Q: An arginine lies amid the strands of this site, which also offers acids, valines and loop tyrosines. The target is a TonB-dependent receptor domain-containing protein from uncultured Desulfobacter sp.

Target: MDEVRKLGVEFSVEKKNFLIEGLGAMGSITYTDAEIVKNTNYPESEGKSFPRVPEWTVNTVLSYSPIQDLSIVVGGRYASKPYGDLDNSDNVEGVYGSYDSYLVFDTKIVYTFLKNWKMSLGVDNITAELYHNSHPYPRRTYSAMLEAAF

Starting nanobody: QVQLQESGGGLVQAGGSLRVSCAASGRTFSTYVMAWFRQAPGKEREFLAAMHGDTTLGYGDSVRGRFTISRDYAKNSVDLQLDGLRPEDTAVYYCAALRKPHYYRYSIMYDYWGQGTQVTVSS

Here is the predicted structure of the unmutated complex.
């Protein structure tokens, strides 16, 4: 692949303390046009979309801190389906080897206690969406962390 | 386990440029979304940029057009080029990693962090 041109536009927003104190929201939306400009090894790909780059992505977070020591966070992530090949003929989804669109939600709770301790609990991909970037990504995943700083 | 180490901070005059680097393994860069944040005294960590593999995912609003994230294969790093620096860009710059194909702008979503590198911009 000799030359690729990527052009994009991103819009983002953040609002703290909307509706009630301690409630925040942020998000972004990105459009990307990635074009194969020159490919000596496969000239038919010239003018096609560069593989594995989604045209649209959305990134959102909603957070709430009802008290100083507690944060509750929900994240949302969306990507449109990219092409998987140089001739932009791939239309396969939902299987090993595919490149999928997805809409996934993640959650995390962080609690600080006894001045020096932090506990984090998380659930990633809470709807257990099956999606692939050639290989399947983890479905619903649970996590816990306990950290101390003295 | 993900190990991240920032370098390249220092003192620079307003209007100047600086390049900060986040060293990690090549497997880390293919598996994790890599992001840069900064934190000025008394402020929360602010999102600057994210990428995965060779793909730029997004930039923070305050730095779009001035900062550029890139992968440096020779150094095994993800770099942030800081151009058009202003005194308000003075902060500790942090590298972070996230095990997902997509990024978040909110620092609490990231589990792995470097120790940071200080950037100071004089007027």
């Amino acid at each position: 692949m000799d030359e690729v041109r990527k052009l994009g536009v991103e819009f983002s927003v953040e609002k703290k303390n909307f509706l009630i104190e301690g409630l925040g929201a942020m998000g972004s939306i990105t459009y990307t046009d990635a074009e194969i400009v020159k490919n000596t090894n496969y000239p038919e790909s010239e003018g096609k979309s560069f593989p594995r780059v989604p045209e649209w992505t959305v990134n959102t977070v909603l957070s709430y801190s009802p008290i100083q020591d507690l944060s509750i966070v929900v994240g949302g992530r969306y990507a449109s389906k990219p092409y998987g090949d140089l001739d932009n003929s791939d239309n396969v989804e939902g299987v090993y080897g595919s490149y999928d669109s997805y809409l996934v939600f993640d959650t995390k709770i962080v609690y600080t206690f006894l001045k020096n301790w932090k506990m984090s609990l998380g659930v990633d991909n809470i709807t257990a969406e099956l999606y692939h970037n050639s290989h399947p990504y983890p479905r619903r995943t649970y996590s816990a962390m306990l950290e101390a700083a003295f | 386990q993900v190990q991240l180490q920032e370098s390249g901070g220092g003192l620079v005059q307003a209007g100047g440029s600086l390049r900060v680097s986040c060293a990690a393994s090549g497997r880390t860069f293919s598996t994790y979304v890599m992001a840069w944040f900064r934190q000025a005294p008394g402020k929360e960590r602010e999102f600057l940029a994210a990428m995965h593999g060779d793909t730029t995912l997004g930039y923070g609003d305050s730095v779009r057009g001035r900062f550029t994230i890139s992968r440096d294969y020779a150094k095994n790093s993800v770099d942030l080029q800081l151009d058009g620096l202003r005194p308000e860009d003075t902060a500790v710059y942090y590298c972070a990693a996230l095990r997902k194909p997509h990024y978040y702008r909110y620092s609490i979503m990231y589990d792995y962090w470097g120790q940071g590198t200080q950037v100071t911009v004089s007027s």

How are changes judged?

A: Each design is compared with the incumbent, the best so far. Structures and outcomes alike come from computer predictions of the interface, not measurements. Numbering is sequential along each chain, making that arginine target R77.

Q: In the binder's CDR3, K100 forms a salt bridge with target D124, and R105 with target E10. What does K100H/R105D do?

A: Predicted binding is about level, so the start stays. The pose shifts: H100 hydrogen-bonds to target D124, while D105 has no steady partner. Contacts gained elsewhere may offset the losses.

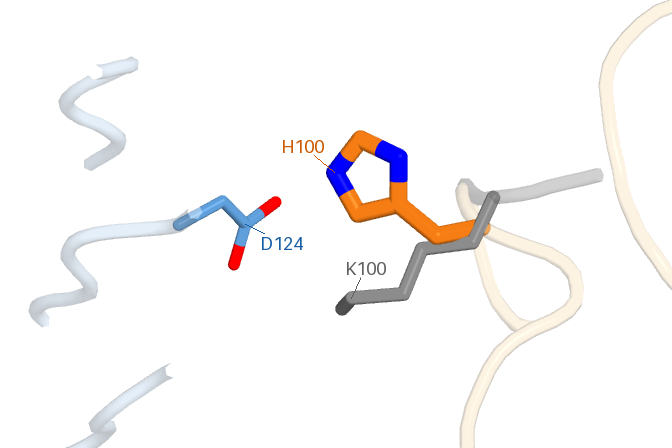
K100H near target D124, with the old binder overlaid on the new pose (old side chain gray, new orange, target blue). The close-ups each come from a single predicted structure, whose polar contacts are dashed; a bond that most other predictions lack is treated as absent in the text.

Q: And Y103S? That tyrosine's backbone hydrogen-bonds to target N59.

A: The design is predicted to bind worse, with no reliable placement. Serine has the same backbone, so the ring may help position the loop.

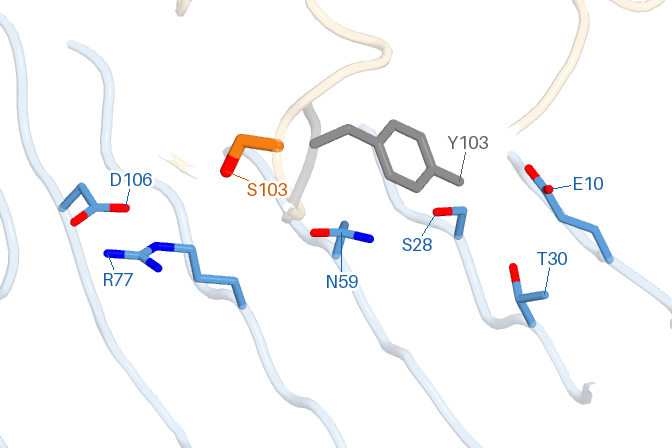
Y103S with target S28, N59 and R77.

Q: P101 rests against target Y102, Y131 and Y137, and I108 against target V73 and V110. What about P101T/I108L?

A: It is predicted to bind much the same and is not kept. T101 hydrogen-bonds to target R77 and Y102, perhaps compensating for reduced packing. L108 retains target V73 but loses V110.

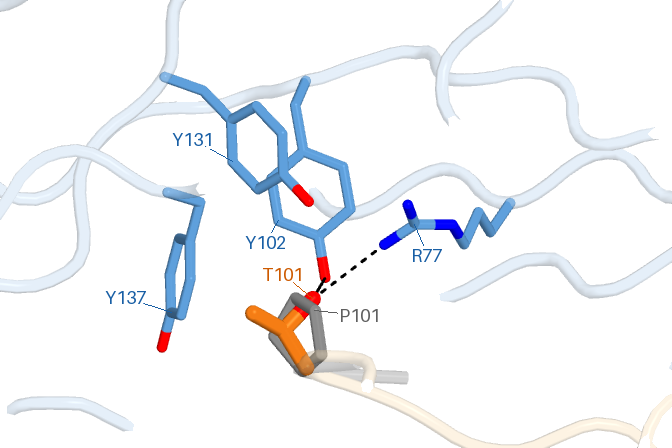
P101T among target R77, Y102, Y131 and Y137.

Q: G58, in CDR2, grazes target E10, and R99 grazes target P138. How does G58R/R99K fare?

A: Predicted to bind better, it becomes the incumbent. R58 lies against target E10 in a salt bridge, while K99 only brushes target Y137. The charge pair is the likelier cause, though the changes come together.

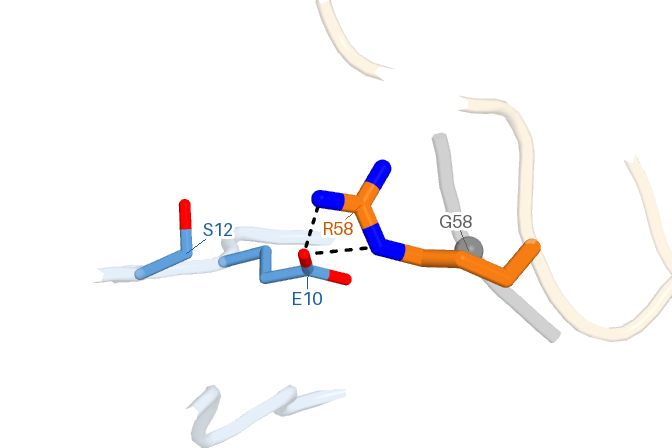
G58R beside target E10 and S12.

Q: K99R/I108L replaces that lysine and the isoleucine touching target V73 and V110. What follows?

A: This pair is predicted to bind better, leaving G58R/I108L as the incumbent. The restored R99 meets target P138, and L108 keeps target V73 and a backbone hydrogen bond to target K108. The loop may sit better, but neither change can be credited alone.

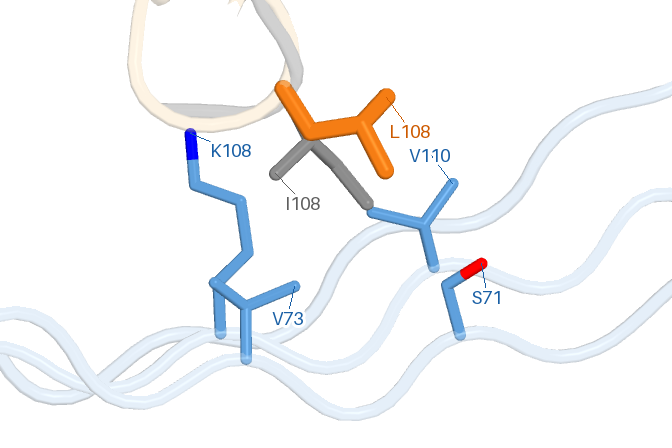
I108L with target V73, K108 and V110.

Q: What of S30F/P101L? S30, in CDR1, skims target Y137, and P101 nestles among target Y102, Y131, N133 and Y137.

A: It is predicted to bind far worse. Both positions keep their partners, but binder T31 and H52 lose hydrogen bonds to target Y137. Added bulk or lost proline rigidity may be responsible.

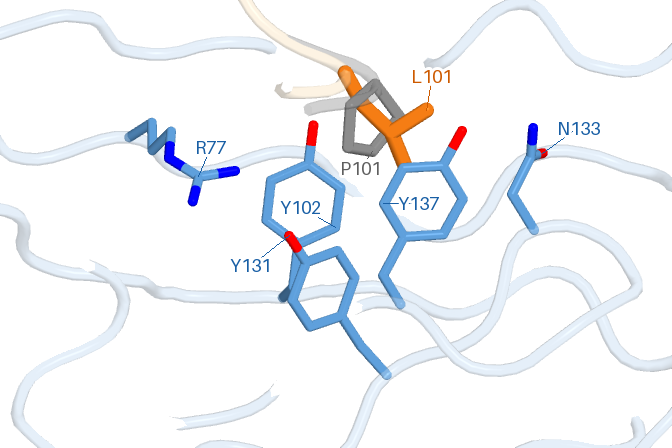
P101L among target Y102, Y131, N133 and Y137.

Q: S30L/Y110D changes that serine and a tyrosine lightly touching target K108. What is the result?

A: The design is predicted to bind far worse and finds no dependable pose. Such faint original contacts do not explain this.

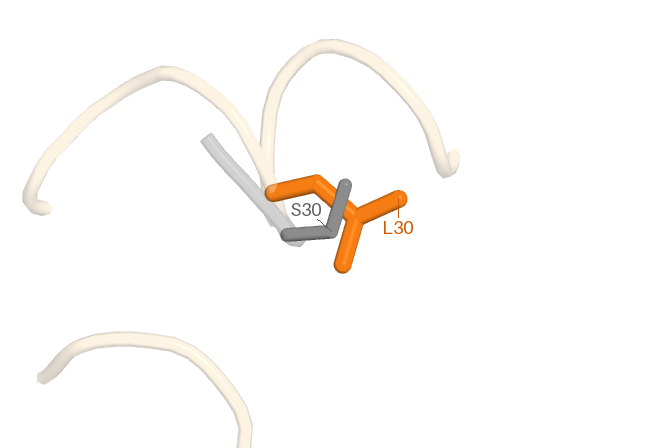
S30L, overlaid on the earlier design's pose.

Q: And P101R/Y106F? The proline sits among the target's loop tyrosines, while Y106 covers target M26, V61, S63 and V73.

A: With both changes, the nanobody is predicted to bind far worse, and its placement is uncertain. Arginine might crowd the proline's niche or repel target R77.

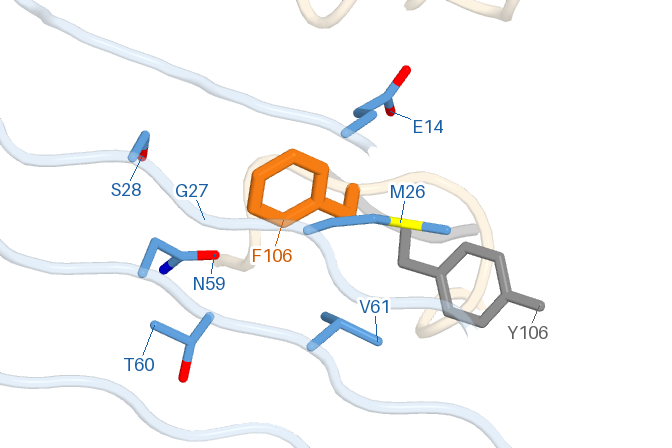
Y106F with target M26, N59 and V61.

Q: S30 skims target Y137, and R105 now hydrogen-bonds to the backbone of target G27. How about S30G/R105L?

A: That design is predicted to bind worse. G30 has no lasting contact, and L105 just reaches target E10. The pose moves and hydrogen bonds to target Y137 disappear, which may account for the decline.

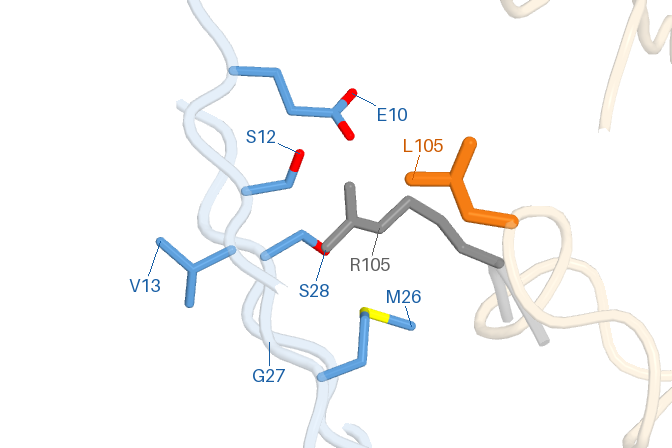
R105L near target E10, S12 and G27.

Q: What does Y106F do alone, over target M26, V61, S63 and V73?

A: Predicted binding is essentially unchanged, so the incumbent stands. Phenylalanine covers the same patch, suggesting that the hydroxyl is dispensable and that P101R drives the earlier pair's loss.

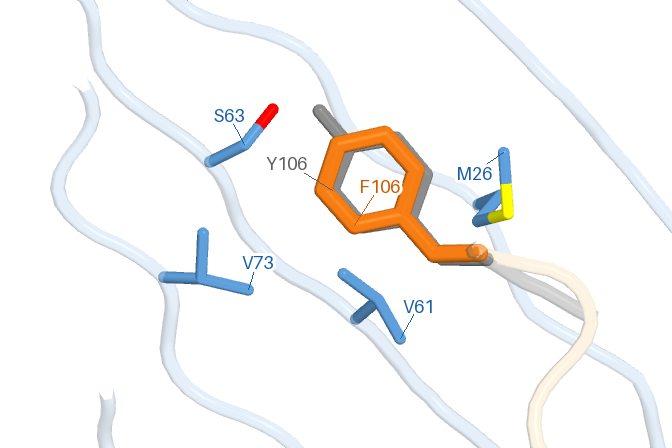
Y106F against target M26, V61, S63 and V73.

Q: Binder H102 hydrogen-bonds to target V58, N59 and Y102, and leans on target R77 and Y78. What happens with H102S?

A: It is predicted to bind better and is carried forward. S102 keeps only the contact with target R77 and the hydrogen bond to target Y102. The contacts do not explain the gain, though a smaller residue may ease crowding.

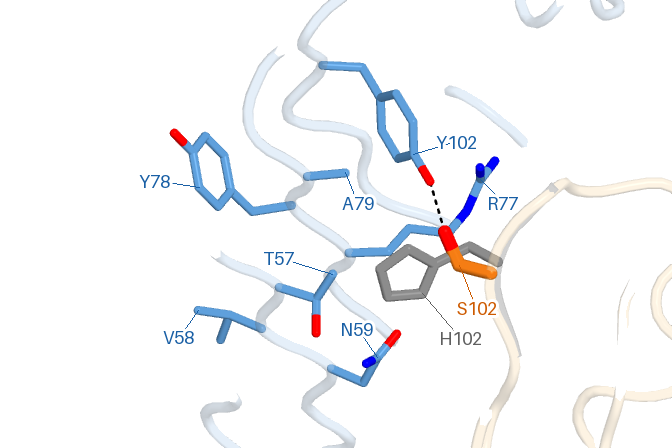
H102S with target N59, R77 and Y102.

Q: L98 has no stable target contact, and R99 rests on target P138. What about L98I/R99Y?

A: The pair is predicted to bind better and joins the incumbent. Y99 lies against target Y137 and P138, I98 still lacks a partner, and binder R105 gains a salt bridge to target E14. Aromatic packing plausibly helps, although the tyrosine is not tested alone.

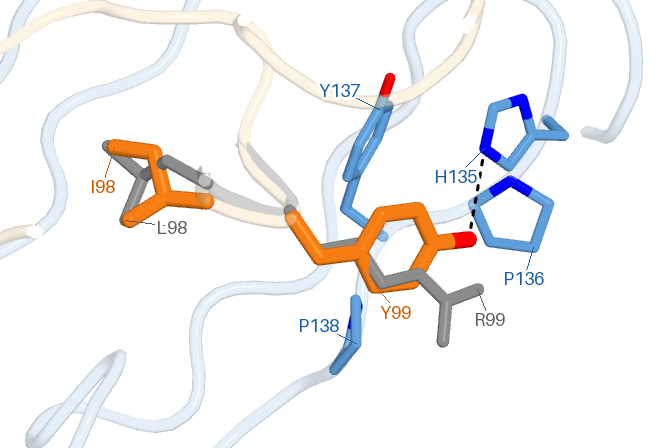
L98I/R99Y near target H135, P136, Y137 and P138.

Q: In CDR2, H52 hydrogen-bonds to target Y137, while R58 engages target E10 and S12. How does H52M/R58H compare?

A: It is predicted to bind about equally well and is set aside. M52 grazes target N133 and Y137. H58 hydrogen-bonds to target E10, so a salt bridge there may not be essential.

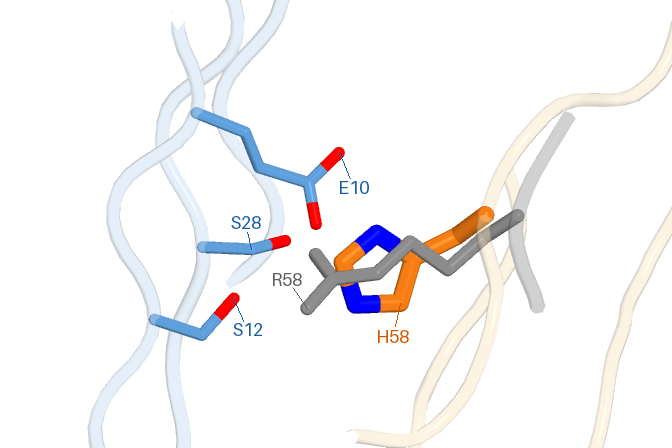
R58H beside target E10, S12 and S28.

Q: And K100W/R105N, where K100 pairs with target D124 and R105 with target E14?

A: This one is predicted to bind far worse, without a credible pose. Since K100H/R105D is tolerated in the starting design, tryptophan's bulk may matter more than lost charge, though the backgrounds differ.

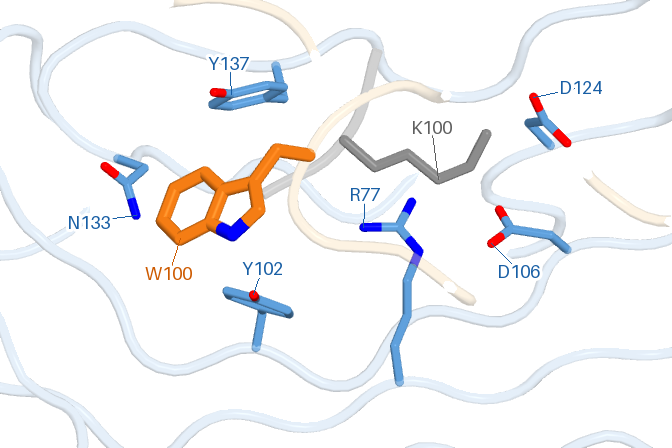
K100W, overlaid on the earlier design's pose, near target R77, D106 and D124.

Q: D111 forms a salt bridge with target K108 but sits near the like-charged target D124. What does D111V do?

A: It is predicted to bind far worse. V111 touches target M145, the pose shifts, and binder T31 and H52 lose their hold on target Y137. The salt bridge probably anchors the binder's orientation.

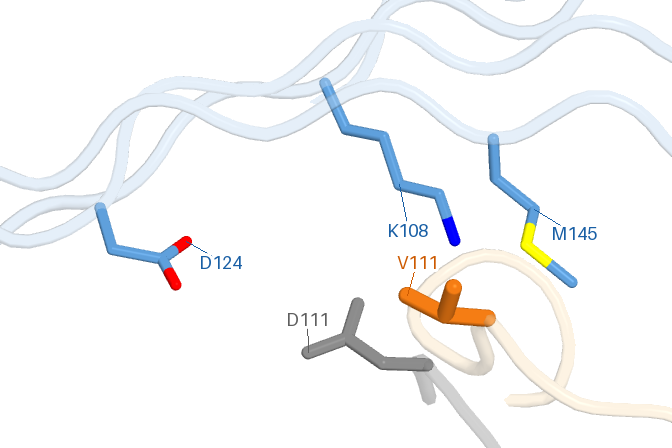
D111V with target K108, D124 and M145.

Q: Which design leads overall?

A: G58R/L98I/R99Y/H102S/I108L, which is predicted to bind far better than the start, with a confidently modelled interface.

Its sequence: QVQLQESGGGLVQAGGSLRVSCAASGRTFSTYVMAWFRQAPGKEREFLAAMHGDTTLRYGDSVRGRFTISRDYAKNSVDLQLDGLRPEDTAVYYCAAIYKPSYYRYSLMYDYWGQGTQVTVSS

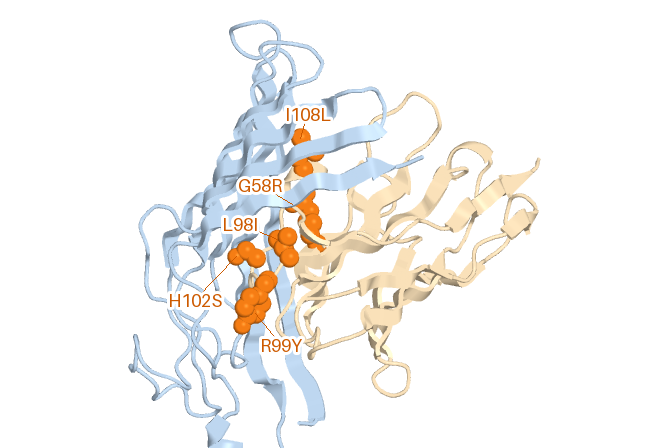
The final complex, with target pale blue, binder pale orange and changed side chains as orange spheres.

Q: What does this target want from a binder?

A: The predictions favor a CDR3 that spreads rings and hydrophobic side chains over the target's strands: Y103, Y104, tyrosine or phenylalanine at 106, L108 and M109. Around these they favor complementary charges, with binder D111 facing target K108, K100 facing target D124, R105 facing target E14, and arginine or perhaps histidine at 58 facing target E10.

They also prefer a small serine at binder 102, beside target R77, and Y99 and a compact residue at 101 against the target's loops. They disfavor serine at 103, valine at 111 and, on evidence from paired changes, bulky replacements at 100 or 101. Designs that lose the hydrogen bonds from binder T31 and H52 to target Y137 are also predicted to bind worse.